# Substitutions in a minibinder against a mycobacterial DUF3168 protein

The target was a DUF3168 domain-containing protein from Mycobacterium.

Target sequence: MTAELLDQDATDAERLIIAWLGPLEYRLATERKSGDPLPMVIVNEITATEDSQQISAYPVVSLHILAATVAEVKTAASRVHRRMLLLARDPLQDIVLSDDSTMSIEWLETLERPHAEYYSDTVKQRIGRYEMGVPFTDTEGE

Starting minibinder sequence: SREKLIRLAKEKMSVVAEAKKYRNSGNDEKYQKLLGKIKILFRLIKKEIAIVKEEEERRRRNQ

All structures were predicted by computer, and all outcomes were calculated from their interfaces rather than measured.

## The target loop around Q53 and the patch around D90

In trial 1, A9→L in the binder's first helix left predicted affinity about the same. Alanine had rested against target I55, and the longer leucine also reached D51 and Q53 in that loop. Small gains and losses elsewhere may have cancelled out, and the starting sequence remained the working design.

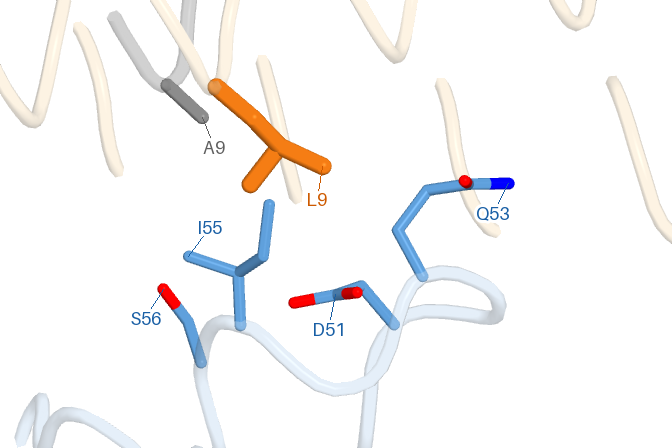
Binder A9→L, with the old side chain in gray, the new one in orange, and target D51, Q53, I55 and S56 in blue. In every panel, a dashed line is a polar contact in that particular model; some don't hold up in repeat predictions, and the text doesn't count them.

Trial 2 made E56→F in the second helix, and the variant was predicted to bind about as well as before. The glutamate's hydrogen bond to target Q53 disappeared, and phenylalanine found no lasting partner, which suggested that this bond contributed little. The substitution was not kept.

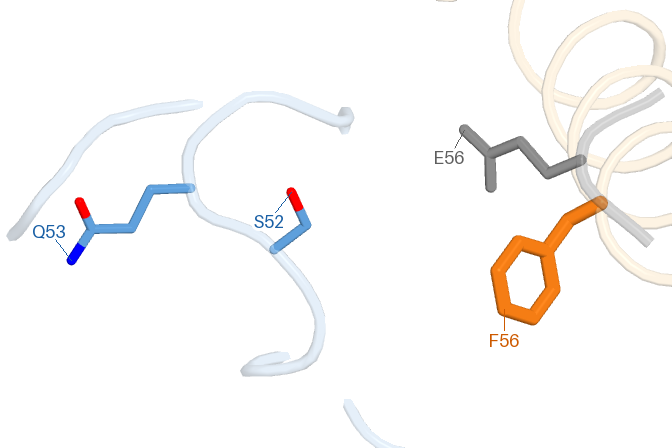
Binder E56→F beside target S52 and Q53.

With R2→K and R23→D, both in the first helix, the trial 3 variant was predicted to bind far more weakly and was discarded. Binder R2 had hydrogen-bonded to target Q53, which lysine only grazed. Binder R23 had formed a salt bridge with target D90 and lain against Q93, whereas aspartate put a negative charge beside D90. Binder V16 and K20 also lost contact with target L92. Replacing attraction with repulsion was a plausible cause, although neither substitution was tested alone.

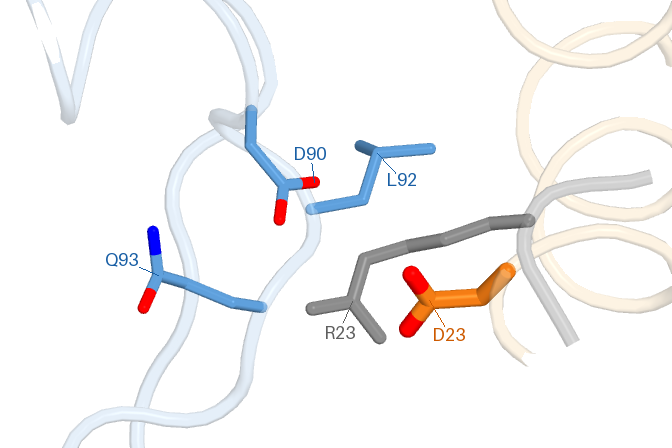
Binder R23→D with target D90, L92 and Q93.

Trial 4 combined R2→Q with L5→I, with no appreciable change in predicted affinity, and neither was retained. Glutamine lost the arginine's hydrogen bond to target Q53. Binder L5 had sat against target Q53 and I55, while isoleucine merely brushed I55. The contacts at the start of the first helix therefore appeared dispensable.

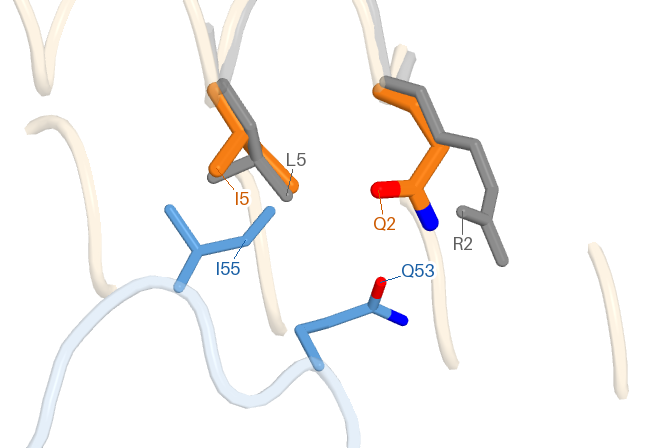
Binder R2→Q and L5→I near target Q53 and I55.

In trial 5, L5→E was expected to give neither a stronger nor a weaker binder. Glutamate exchanged the leucine's contacts with target Q53 and I55 for contacts with D51 and S52, including hydrogen bonds to the side chain and backbone of S52. Its charge lay close to the equally negative target D51, which may have offset those bonds. The working design was unchanged.

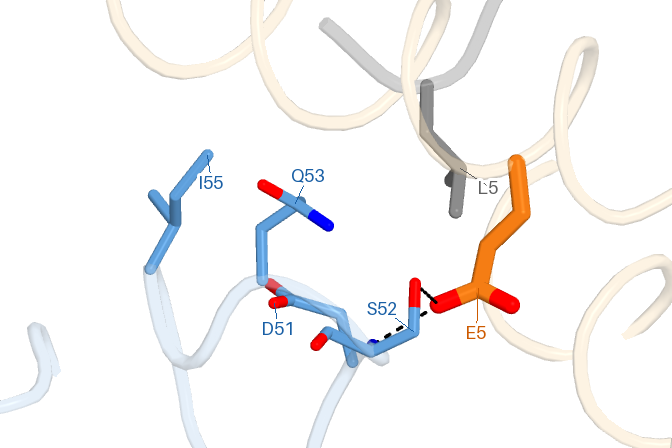
Binder L5→E with target D51, S52, Q53 and I55.

Trial 6 paired R2→S with K53→Q, and predicted affinity stayed about level. The short serine did not keep the hydrogen bond to target Q53. At binder position 53, in the second helix, lysine and glutamine alike only skimmed target E50, so little changed there. The pair was not carried forward.

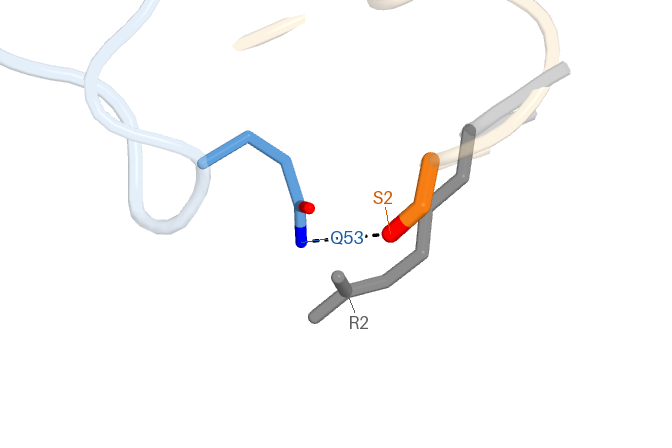
Binder R2→S near target Q53.

## The surface around target L92

The trial 7 variant, V16→E, was predicted to bind about as tightly as the working design and did not replace it. Valine, midway along the first helix, had touched target L92 and E106. Glutamate touched only E106, bringing like charges together, and the binder shifted on the target. Binder K39 gained contact with target E109, while binder K46 lost its salt bridge to target E131. The rearrangement may have absorbed the cost of the repulsion.

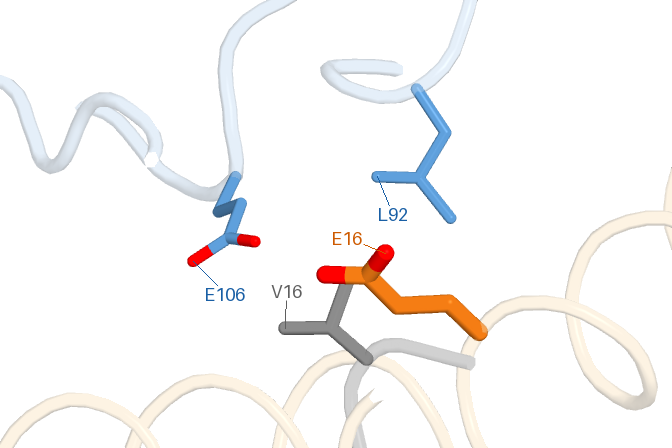
Binder V16→E with target L92 and E106.

Trial 8 introduced L5→F and A19→L in the first helix, and predicted affinity was far lower. Binder L5 had contacted target Q53 and I55, and binder A19 had lain just within reach of target L92. The variant could not be placed reliably on the target, so its contacts offered no explanation. Both side chains had grown, but crowding remained a guess, and the pair was dropped.

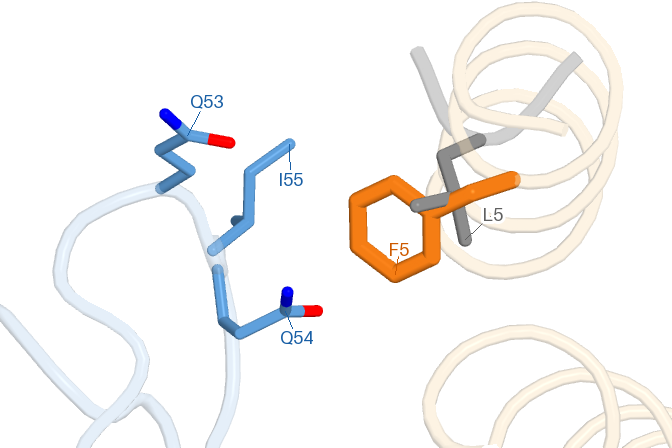
Binder L5→F with target Q53, Q54 and I55.

In trial 9, K20→W made little difference to predicted affinity and was not adopted. Lysine had leaned on target L92 from the first helix, and the broad tryptophan ring covered Q93 as well. Binder R23 gained a hydrogen bond to the backbone of target L92, but binder V16 lost contact with that leucine. The added bulk seemed mainly to redistribute contacts.

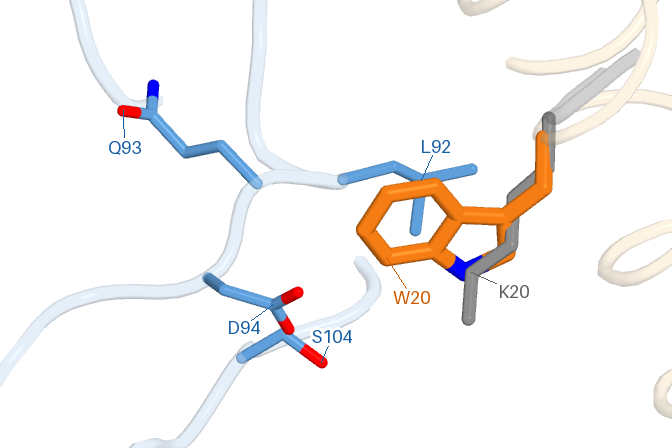
Binder K20→W near target L92, Q93, D94 and S104.

R2→N and R23→Q, in trial 10, were expected to make a weaker binder and were set aside. Asparagine touched target Q53 without the former hydrogen bond. Glutamine replaced the salt bridge to target D90 with a neutral hydrogen bond, and binder V16, K20 and Y31 each lost an interaction with target L92. Since glutamine and serine had been tolerated at position 2, position 23 was the likelier cause. Together with trial 3, this suggested that target D90 favored a positive partner over a neutral one, and a neutral one over an acid.

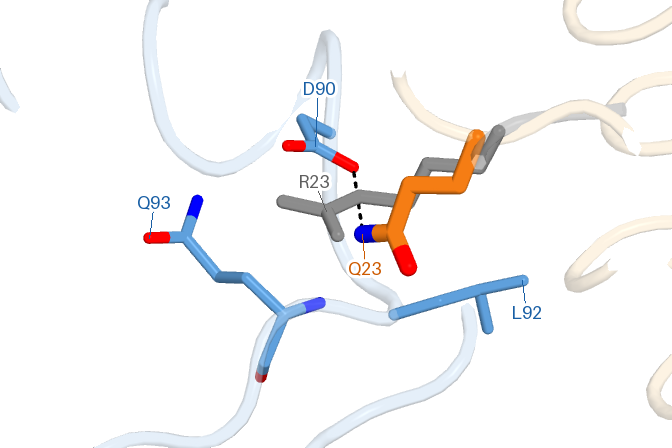
Binder R23→Q with target D90, L92 and Q93.

Trial 11 placed D28→T early in the second helix, and predicted affinity was essentially unchanged. Aspartate had formed a salt bridge with target R89, whereas threonine made no persistent contact. Charge pairs open to water often contribute little, which may have applied here. The starting sequence remained the working design.

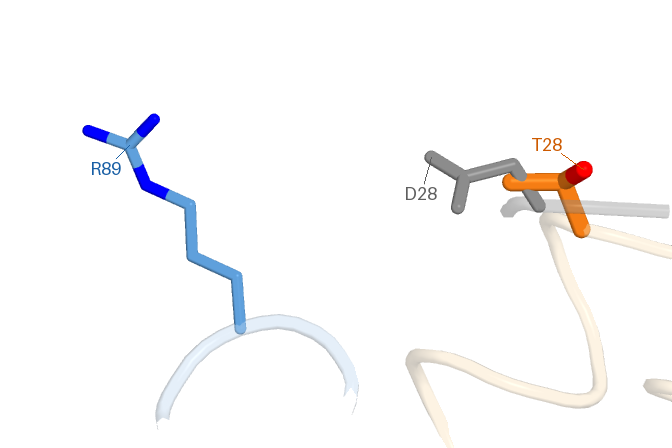
Binder D28→T near target R89.

## The strand at target E106 and the loop at S52

Trial 12 combined K12→R in the first helix with F42→Y in the second, and the variant was predicted to bind more tightly. Arginine kept the lysine's hydrogen bond to target S56 and salt bridge with E106, and it added a hydrogen bond to the backbone of I55 and contact with P135. Tyrosine preserved the phenylalanine's seat among target S56, Y58, W107, E106 and G133, while also reaching V134 and hydrogen-bonding to E106.

Both substitutions conserved the original chemistry while adding hydrogen-bond donors, a guanidinium group in one case and a hydroxyl in the other. That probably suited a site offering a carboxylate and backbone oxygens, although their separate contributions were unknown. Both entered the working design.

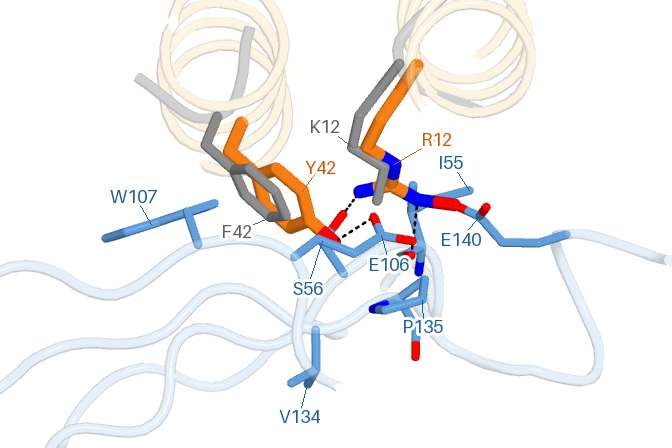
Binder K12→R and F42→Y with target I55, S56, E106, W107, V134 and P135.

In trial 13, K53→D raised predicted affinity above that of the new working design and was carried forward. Lysine had made no stable contact with the target, whereas aspartate hydrogen-bonded to target S52 and Q53. Backbone hydrogen bonds linking binder Y42 and K46 with target Y58 were lost, apparently at a smaller cost. Glutamine had not engaged these loop residues in trial 6, though in a different background, so a short carboxylate may have been particularly well placed to accept their hydrogen bonds.

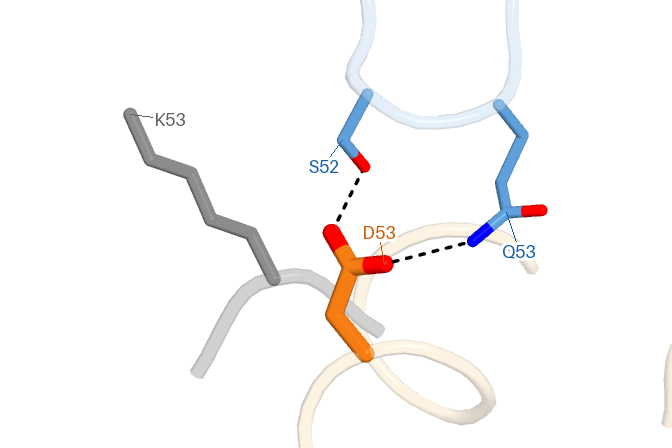
Binder K53→D beside target S52 and Q53.

Trial 14 made Q32→E and I49→F in the second helix, and the variant was predicted to bind worse. Binder Q32 had rested on target R89 and hydrogen-bonded to its backbone, but glutamate held no contact despite its complementary charge. The salt bridge from binder D28 to R89 also disappeared. Binder I49 had touched target D51 and Q53, while phenylalanine lay along T49, E50 and D51. Either the release of R89 or the altered loop packing could have been responsible, and neither substitution was kept.

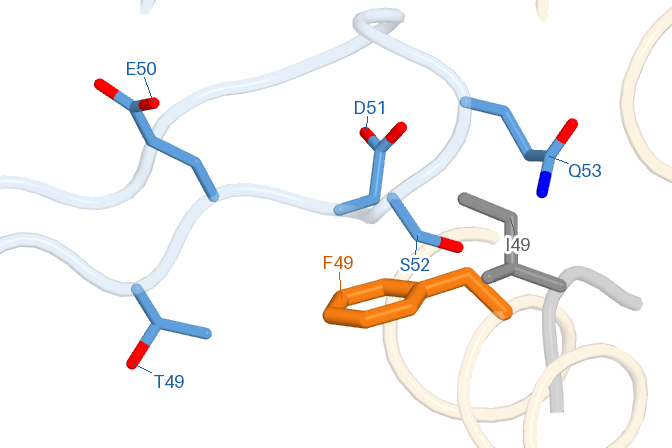
Binder I49→F with target T49, E50, D51, S52 and Q53.

With R12→E in trial 15, predicted affinity was lower. Glutamate gave up the arginine's hydrogen bonds to target I55 and S56 and replaced the salt bridge to E106 with a like charge close by. Neighboring contacts loosened too, including those of binder V16 with target E106 and binder Y42 with target V134. This single substitution showed that position 12 mattered, probably through both charge and hydrogen bonding. Arginine stayed in the working design.

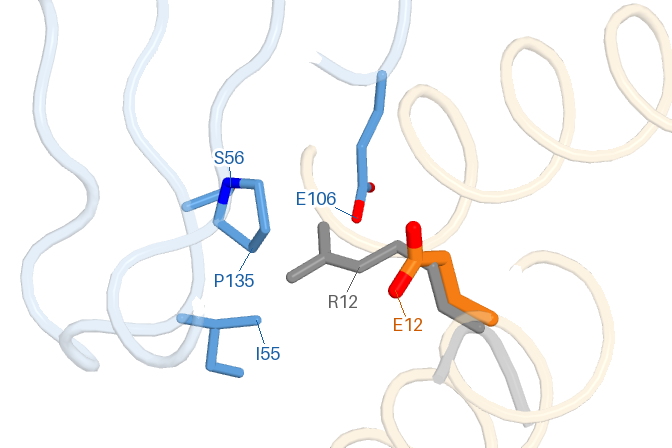
Binder R12→E with target I55, S56, E106 and P135.

Trial 16 joined L5→I with Y42→R, and the result was expected to be a far weaker binder. Isoleucine kept the leucine's contacts with target Q53 and I55. Of the tyrosine's broad footprint, arginine retained only target W107, losing the hydrogen bonds to E106 and the V134 backbone and forming a salt bridge with E109 instead. Because L5→I had been tolerated in trial 4, loss of the aromatic ring was the probable cause, with the new salt bridge a poor replacement. The variant was discarded.

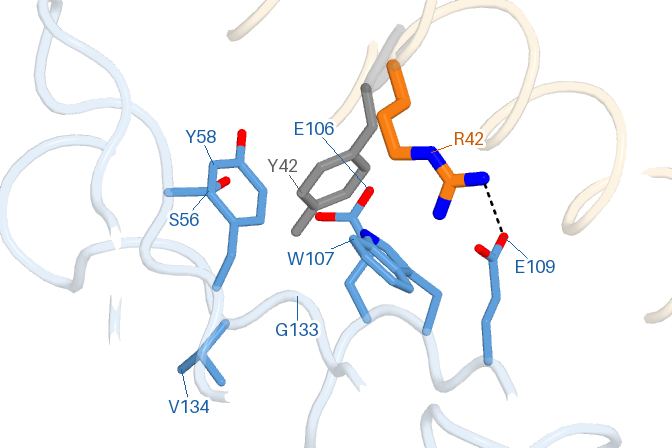
Binder Y42→R among target S56, Y58, E106, W107, E109, G133 and V134.

In trial 17, I38→L in the second helix left predicted affinity much as it was. Isoleucine had only grazed target L92 and E106, while leucine, which branches farther from the backbone, settled against E106. Binder R12 lost its salt bridge to the same glutamate, so one interaction may have been traded for another. The working design kept isoleucine.

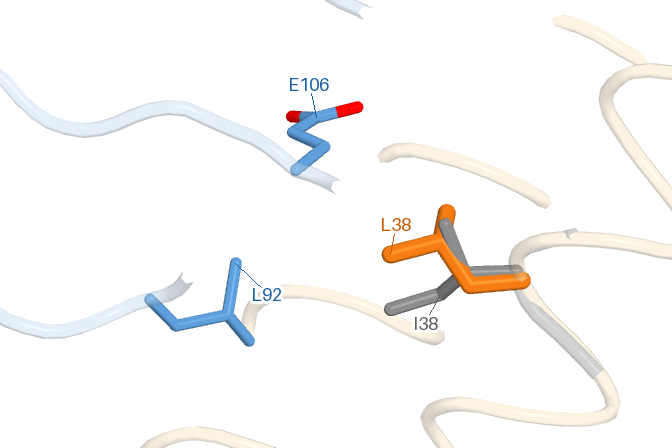
Binder I38→L near target L92 and E106.

## The acidic sites at target E106, E109 and D90

The trial 18 variant carried R12→S and K39→N and was predicted to bind much more weakly. Serine scarcely reached target E106 and F136, and it made none of the arginine's bonds to I55, S56 and E106. In the second helix, binder K39 had lain against target W107 and E109 and formed a salt bridge with the latter, whereas asparagine kept only W107. Removing positive charges from opposite this acidic stretch probably explained the loss, though it could not be divided between the substitutions. Neither was retained.

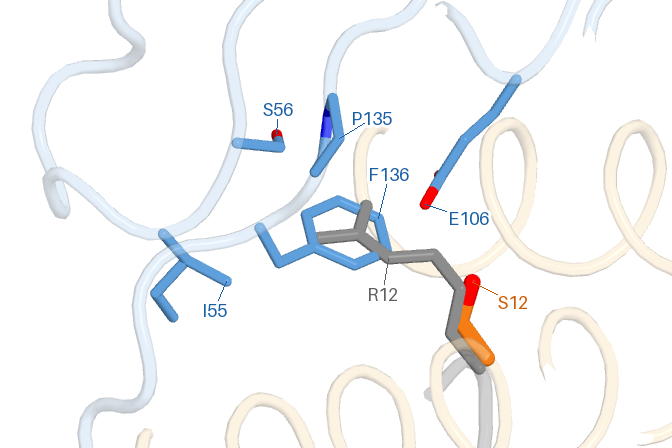
Binder R12→S with target I55, S56, E106, P135 and F136.

Trial 19 introduced K20→F and Y31→R, and predicted affinity fell steeply. Phenylalanine kept the lysine's contact with target L92 and added D94. Binder Y31, in the second helix, had lain across target D90 and L92 while hydrogen-bonding to D90 and the L92 backbone. Arginine kept the backbone bond and formed a salt bridge with D90, but lacked the ring's packing, and binder R23 lost its hold on target D90 and Q93. The new arginine may have displaced R23 from their shared partner. The tolerance of tryptophan at position 20 also pointed toward Y31→R, without isolating it, and the pair was dropped.

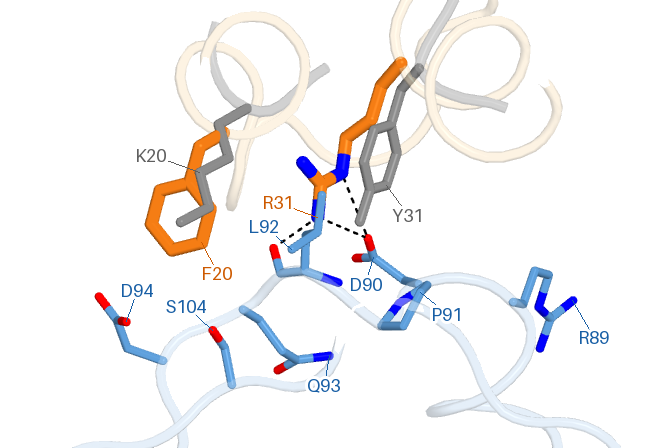
Binder K20→F and Y31→R with target R89, D90, P91, L92, Q93 and D94.

## The interface as a whole

The best design was the one reached in trial 13. It carried K12→R, F42→Y and K53→D and was predicted to bind far more tightly than the starting sequence, with a confidently modelled interface.

Final sequence: SREKLIRLAKERMSVVAEAKKYRNSGNDEKYQKLLGKIKILYRLIKKEIAIVDEEEERRRRNQ

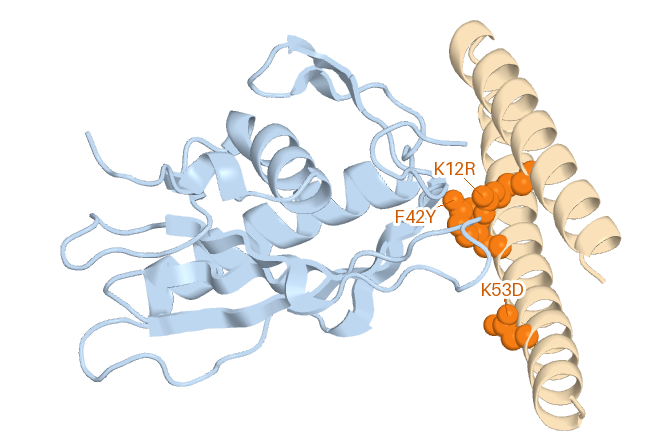
The final complex, with the target in pale blue, the binder in pale orange and the side chains that differ from the start as orange spheres.

The predictions favored a binder that paired an aromatic ring with a positive side chain at each of two acidic sites. Around target E106, these were binder Y42, which packed broadly and offered a hydroxyl, and R12, which linked E106 to target I55 and S56. Around target D90 and L92, binder Y31 and R23 appeared to play the same roles, although they were changed only alongside other residues. Binder K39 supplied a further positive charge opposite target E109. At the target's S52 and Q53, the predictions favored a short hydrogen-bond acceptor, aspartate, at binder position 53.

Binder positions 2, 9, 16, 20, 28, 38 and 56 each accepted at least one substitution with little predicted effect, and position 5 accepted isoleucine or glutamate. Extra hydrophobic bulk alone brought no predicted gain. The changes to avoid, on these predictions, were acids at positions 12 and 23, and probably also neutral residues there or arginine in place of the rings at 31 and 42, even where it made a new salt bridge.